# A helical minibinder against a HEAT repeat protein

The target was a HEAT repeat domain-containing protein from Eubacterium sp. AF19-12LB, possibly a single domain of it: MKHEKVEFTKINIYAVLYNLGRKEYFDNLVSMLNSKKYQNRNSVVNSLNDIANEDNKDMIINLLLEHKKKETAMSVIYTINDVIKEIEEMDDDDEESDE

The starting design was a 94-residue minibinder: MSKKKSKKLSKEEKKELIEYKELLEAILEYLEAAENNNFSESELEKIMEKVWKVFKKIDEYVDDPEEFDDVLRLIEEIAKYVLKLVKEIRKKSN

Here is the predicted structure of the unmutated complex.
């Protein structure tokens, strides 16, 4: 019970500190994708969306795609897909999918 | 870390928890009271570092989330407000 709430609060703090220029908190934030609770993994994905910008968006997309390969919770997978779409709106190059 | 610390708060720890809650409340009021984007990102960073330090200290000795649930809520409100202020600062620098 406590660890789940603590992880959620840590995720939010790490995201804010990274966004404010403390780049060392990025690794802490990404490491929370290893949380045993899908809800906290989902929170990490949403936090990566909140900190995404033109400088880091390619890195974030790659991390999300790599994590998606091992993710087992469908709700987290769907959130990853939604977040990638939102990040790609910053770069309107969505036409690489040529099916 | 196979075992959790049991929840037993001393009188001193309970007083310290109240003081942290009061500090977080003061931070939130300070953020809300500032006129129109008077904060720099550097000031917000320092505030969030202080919030992070408070969280780490409480996490070391409080095992029961119900005991510090108000603290967690205050921290989340502060984080949301800081993000809002960061967005406002960055819109101005466009």
């Amino acid at each position: 019970m406590k660890h789940e709430k603590v992880e959620f609060t840590k995720i939010n703090i790490y995201a804010v500190l990274y966004n404010l220029g403390r780049k060392e908190y990025f690794d802490n934030l990404v490491s929370m994708l290893n949380s045993k609770k899908y809800q906290n993994r989902n929170s990490v994905v949403n936090s990566l969306n909140d900190i995404a910008n033109e400088d880091n968006k390619d890195m974030i997309i790659n991390l999300l795609l790599e994590h998606k390969k091992k993710e087992t919770a469908m709700s987290v997978i769907y959130t990853i897909n939604d977040v990638i779409k939102e990040i790609e709106e910053m770069d309107d190059d969505d036409e690489e999918s040529d099916e | 870390m196979s075992k959790k610390k049991s929840k037993k708060l001393s009188k001193e720890e309970k007083k310290e928890l109240i003081e942290y809650k009061e500090l977080l409340e003061a931070i939130l009021e300070y953020l809300e009271a500032a006129e129109n984007n008077n904060f720099s990102e550097s000031e917000l960073e320092k505030i969030m570092e202080k919030v992070w330090k408070v969280f780490k200290k409480i996490d070391e000795y409080v095992d029961d989330p119900e005991e510090f649930d108000d603290v967690l809520r205050l921290i989340e409100e502060i984080a949301k407000y800081v993000l809002k202020l960061v967005k406002e600062i960055r819109k101005k620098s466009n």

The site lay on a helical face near the target's N-terminus. Its middle was largely hydrophobic, formed by V6, T9, I13, V16, L17 and L20, with K2 and K5 at one end and N19 and R22 at the other. The binder covered it with helices 2 and 3 and their connecting loop.

Every structure and binding outcome here was computed, not measured. Each candidate carried several swaps and was compared with the current lead, initially the starting design.

## The faces of helices 2 and 3

The first candidate combined L44K, F68Y and L72K, and was predicted to bind far more loosely. Binder L44 had rested against target L20, F68 against K2, and L72 against K5 and T9. The new complex could not be modelled reliably. Replacing interface leucines with lysines plausibly cost hydrophobic contact, and K72 would have brought positive charge near target K5.

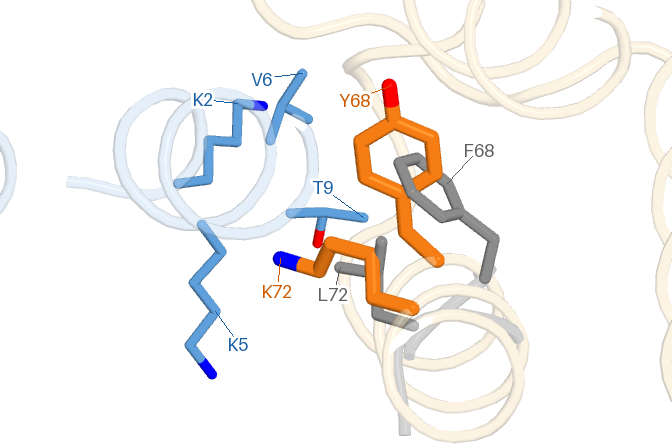
Binder swaps L72K and F68Y beside target K2, K5, V6 and T9, with old side chains gray, new ones orange and target residues blue. Throughout, dashed lines are the polar contacts of just the one model drawn; a bond that most other predictions lack is treated as absent in the text.

With W52V and L83M, predicted affinity improved greatly, and this candidate became the current lead. Binder W52 had spread across target K10, I13, Y14, L17 and Y25, whereas valine only grazed I13. On helix 3, L83 had touched V16, while methionine reached A15, V16, N19 and D50. Binder V86 also gained contact with target N19, and K87 with D50. The long, flexible methionine may have fitted better, or removing the bulky tryptophan may have let the helices settle. Their contributions could not be separated.

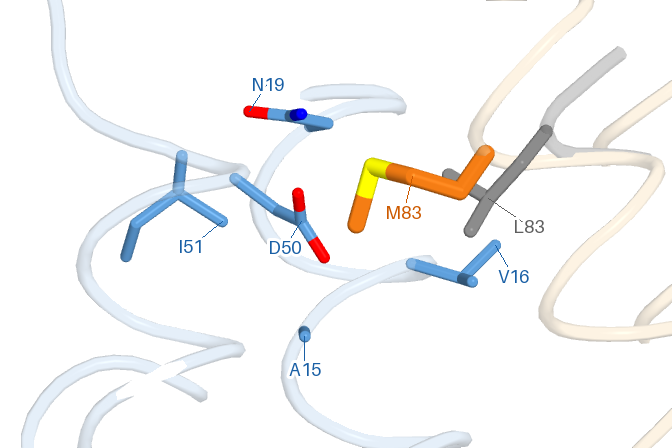
Binder swap L83M among target A15, V16, N19, D50 and I51.

For this binder, V52G, I58V and D63E were expected to hinder binding. Position 52 still brushed target I13, position 58 lost its faint contact with K2, and position 63 remained marginal to K2. These small changes explained little, although glycine may have destabilized helix 2.

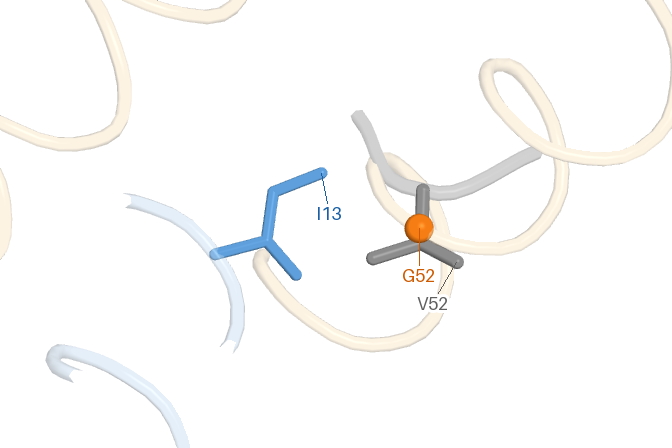
Binder swap V52G near target I13.

The computed verdict on D64N and M83K was reduced binding. Binder position 64 stayed at the fringe of target K2. K83 formed a salt bridge with target D50 but gave up methionine's contacts with A15, V16 and N19. The new charge pair apparently did not repay the lost packing.

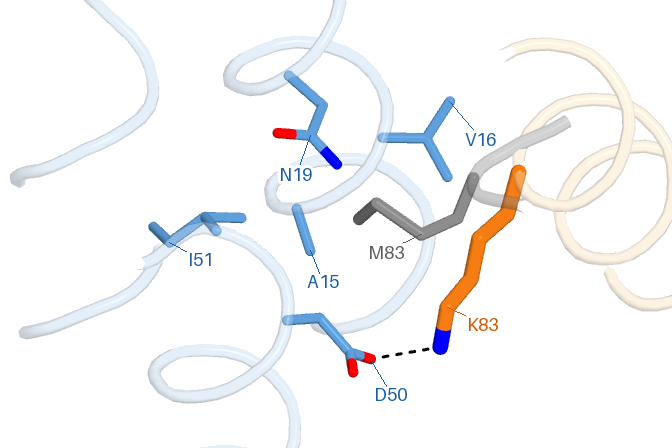
Binder swap M83K with target A15, V16, N19 and D50.

I75Q and A79N appeared strongly unfavorable to predicted binding. Binder Q75 kept isoleucine's contacts with target T9 and I13, and N79 extended from N12 to I13 and V16. More contact was therefore no guarantee of improvement. Amides give up hydrogen bonds to water when buried, and these hydrophobic neighbors probably offered little in return.

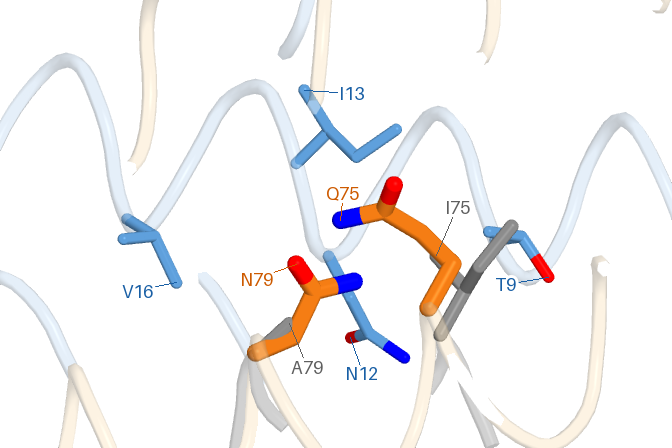
Binder swaps A79N and I75Q facing target T9, N12, I13 and V16.

The candidate bearing Y61A, K80P and V82W was modelled as a much looser binder. Binder position 61 lost its backbone hydrogen bond to target K2, and position 80 lost a light touch on N12. W82 reached beyond V16 to N19 and L20. Proline may have distorted helix 3, or tryptophan may have crowded the interface.

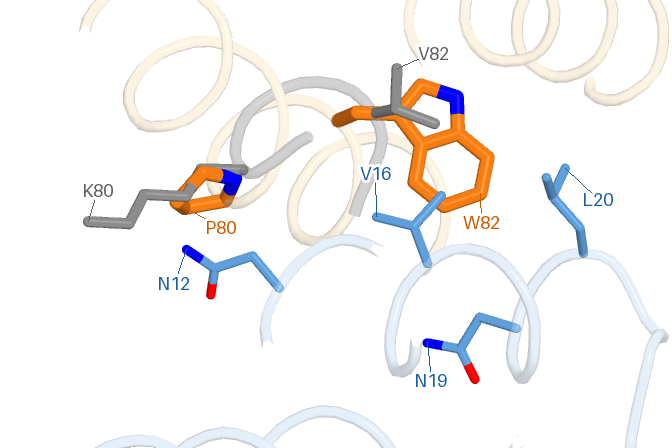
Binder swaps V82W and K80P with target N12, V16, N19 and L20.

## The rim and the adjoining core

With D59S and V62A, predicted affinity was retained, and the current lead stayed in place. Binder D59 had made a backbone hydrogen bond to target K2, which V62 had also brushed. Neither replacement held a steady contact, suggesting that these links were dispensable.

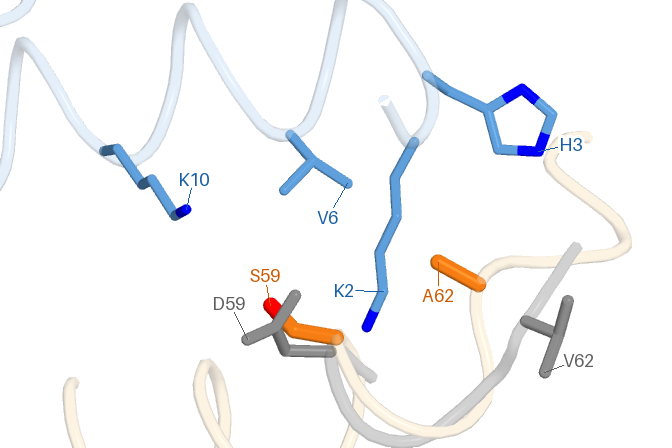
Binder swaps D59S and V62A near target K2, H3, V6 and K10.

E41R and V52L were together predicted to be binding-neutral and were not kept. Binder R41 lay against target L20, which glutamate had only skimmed, and L52 met I13 and Y25 where valine had grazed I13. Position 52 seemed to accept either medium-sized hydrophobic residue, with no evident reward for extra contact.

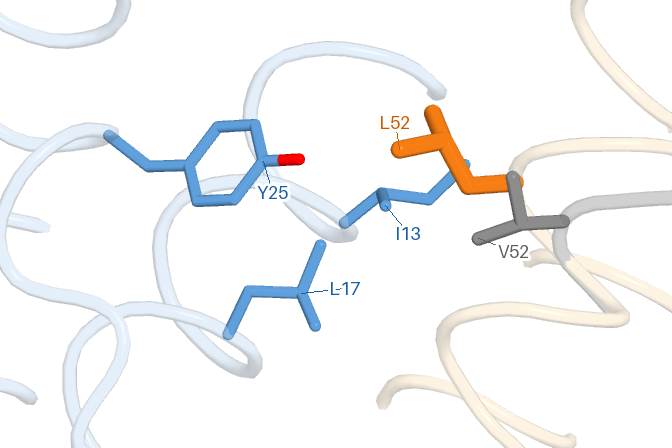
Binder swap V52L beside target I13, L17 and Y25.

For V52D, D69N and M83L, the computed verdict was sharply reduced binding. Binder D52 pressed a carboxylate against hydrophobic target I13, and N69 lost aspartate's salt bridge with K5. L83 touched V16, N19 and D50 but missed A15. Burying a charge was a plausible cost, though the return to leucine may also have mattered.

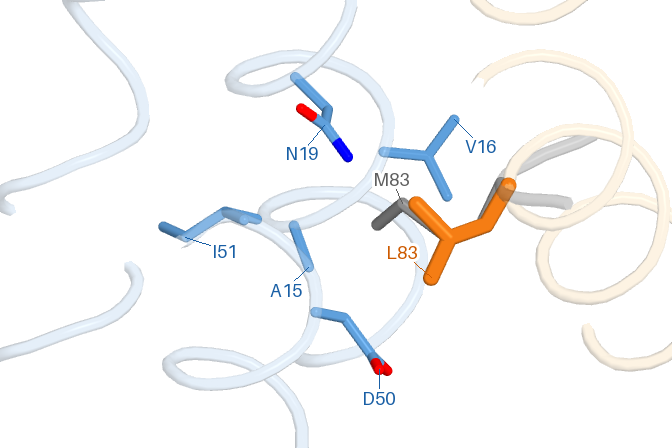
Binder swap M83L among target A15, V16, N19 and D50.

L72D, E76I and M83V seemed highly unfavorable in the predictions, and no dependable bound arrangement emerged. Binder L72 had covered target K5 and T9, E76 had met F8, and M83 had spanned A15, V16, N19 and D50. Both charged replacements for L72 had now accompanied large losses, hinting that it needed to stay nonpolar. Short, branched valine was also unlikely to match methionine's reach.

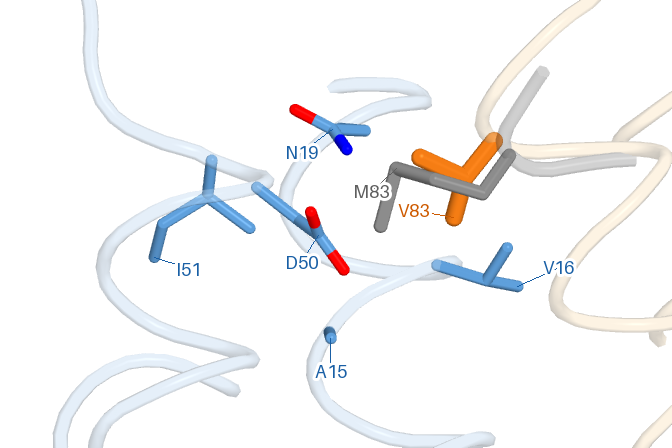
Binder swap M83V with target A15, V16, N19 and D50.

A candidate with E45K and D63F was predicted to be on par with the current lead and was set aside. Binder K45 still touched target R22 but could no longer form glutamate's salt bridge, while position 63 remained peripheral to K2. Tolerance of a charge reversal suggested that the bridge contributed little, as is common where water competes.

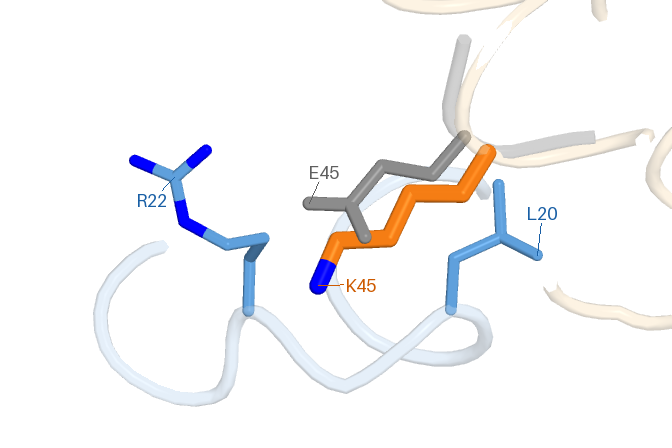
Binder swap E45K near target L20 and R22.

With E45S, D69Q and A79L, predicted affinity improved, and all three swaps passed into the current lead. Binder positions 45 and 69 surrendered their salt bridges with target R22 and K5. Where A79 had touched only N12, leucine also covered I13 and V16. These were the same neighbors that asparagine had reached, now met by a hydrophobic side chain, making A79L the likeliest contributor, though it was never tested alone.

The surroundings shifted too. Binder L44 gained contact with target L20 and M48 with L17, and E76 hydrogen-bonded to the backbone of T9. Binder I75 drew away from T9 and I13, and M83 from N19.

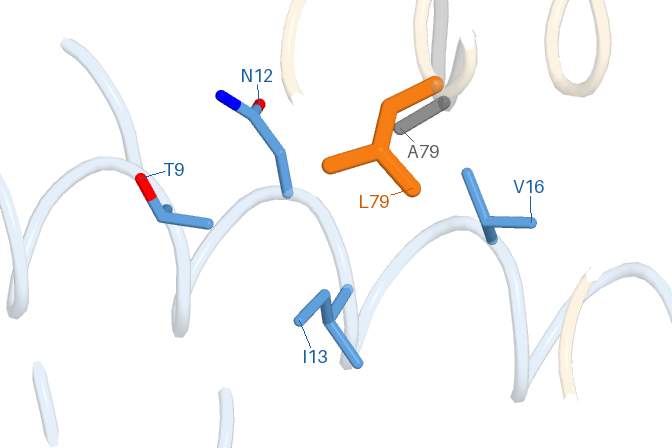
Binder swap A79L facing target T9, N12, I13 and V16.

## The loop and the length of helix 3

K53A and D64G were expected to be binding-neutral and were not carried forward. Binder position 53 had no stable target contact in either form. G64 lost aspartate's contact with target K2, and binder Y61 lost its backbone hydrogen bond there, again suggesting a forgiving edge.

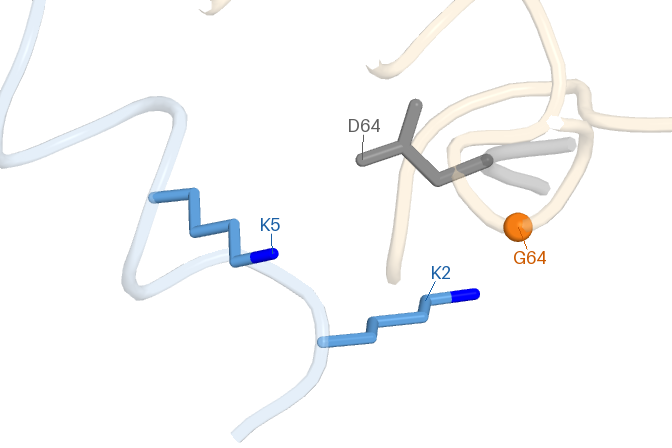
Binder swap D64G near target K2 and K5.

The computed verdict on M1S, V82M and V86I was essentially unchanged binding, so the current lead stood. Binder position 1 stayed off the interface. M82 preserved valine's contact with target V16, and I86 preserved those with N19 and L20. Both positions evidently had room for a somewhat larger hydrophobic residue.

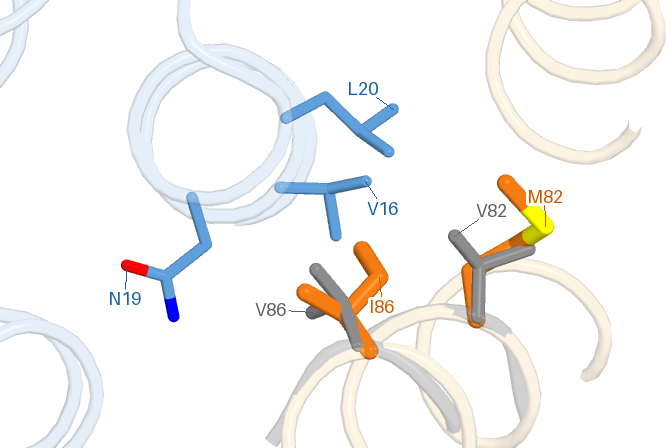
Binder swaps V86I and V82M against target V16, N19 and L20.

I75E and V82A appeared very unfavorable to predicted binding, leaving the binder without a trustworthy placement. Binder I75 had only skimmed target T9, while V82 had rested on V16. Alanine may have left a gap at V16. Glutamate, like glutamine earlier, may have been too polar for position 75, which could also have supported the binder's own fold.

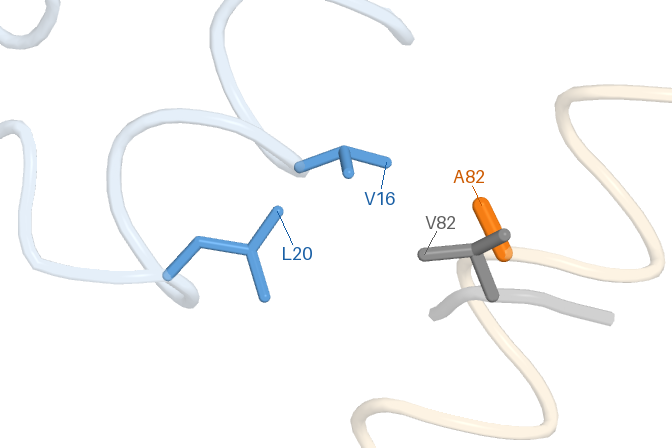
Binder swap V82A beside target V16 and L20.

The candidate with D59N, L79E and M83T was likewise predicted to bind far more loosely, and its position on the target was uncertain. Binder D59 had made only light contacts with target K2, V6 and K10. L79 had covered N12, I13 and V16, and M83 had covered A15, V16 and D50. Placing a charge and a short polar residue around V16 was the more probable cause.

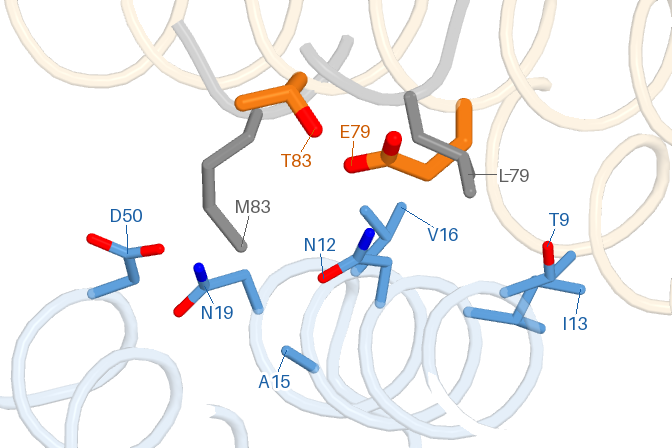
Binder swaps L79E and M83T with target N12, I13, A15, V16 and D50.

With S6N and R90K, predicted affinity held about level, and neither swap was adopted. Binder position 6 remained away from the target. K90 kept arginine's hydrogen bond to the backbone of target N19 and also leaned against that residue, so either long, basic donor seemed adequate.

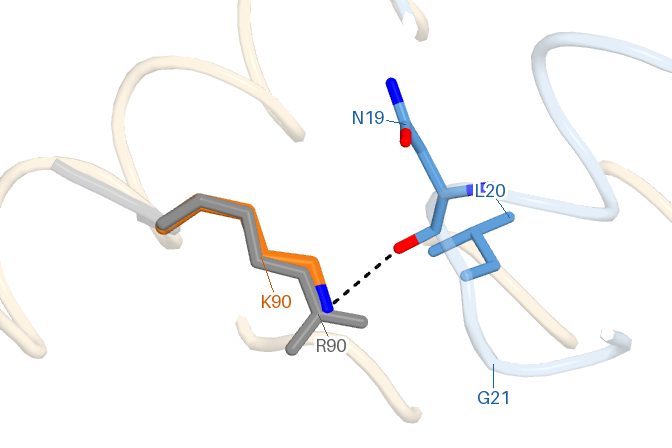
Binder swap R90K near target N19, L20 and G21.

E60W and M83Y were expected to hinder binding severely. Binder position 60 lost a faint contact with target K2. Y83 touched D50 but no longer A15 or V16, and the salt bridge from binder K87 to D50 disappeared, as did Y61's hydrogen bond to K2. The rigid ring probably could not lie where methionine had.

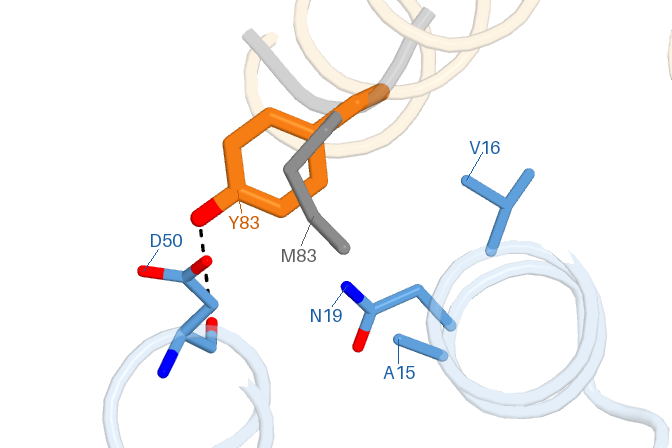
Binder swap M83Y among target A15, V16, N19 and D50.

## The complete interface

The best design carried E45S, W52V, D69Q, A79L and L83M. It had a confidently modelled interface and was predicted to bind far better than the starting design.

Its sequence was: MSKKKSKKLSKEEKKELIEYKELLEAILEYLEAAENNNFSESELSKIMEKVVKVFKKIDEYVDDPEEFQDVLRLIEEILKYVMKLVKEIRKKSN

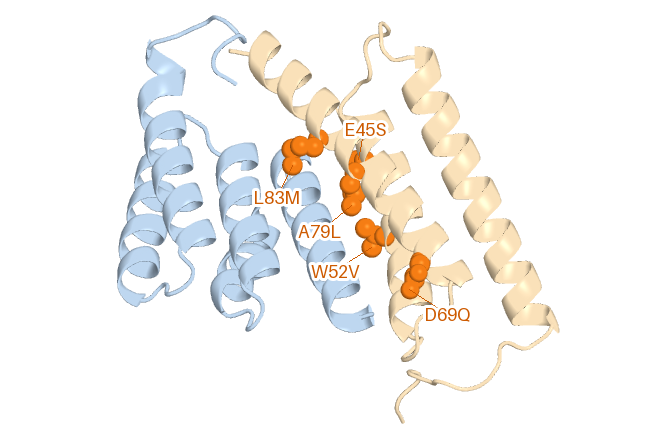
The whole final complex, with the target pale blue, the binder pale orange and side chains that differ from the start as orange spheres.

Because swaps came in groups, preferences at single positions remained inferences. Above all, the predictions favored hydrophobic coverage of target I13, V16 and L20. Binder L79 and M83 flanked V16, with leucine reaching I13 and methionine reaching A15 and D50. Valine or methionine suited binder position 82, and valine or isoleucine suited 86. On helix 2, L44, M48 and F55 covered the stretch from target L20 to V6, while valine or leucine sufficed at 52. Binder L72 and I75 seemed best left nonpolar.

Polar contacts bordered this core. Binder E76 hydrogen-bonded to target T9 and N12, K87 paired with D50, and arginine or lysine at 90 bonded to the backbone of N19. The salt bridges to target K5 and R22, and individual contacts with K2, appeared expendable.

The predictions disfavored candidates with charged or polar residues at binder positions 72, 75 and 79, glycine or aspartate at 52, proline at 80, alanine or tryptophan at 82, or any tested replacement for M83. What they favored was a well-fitted layer of flexible or medium-sized hydrophobic side chains around target V16, with charges kept to the edges.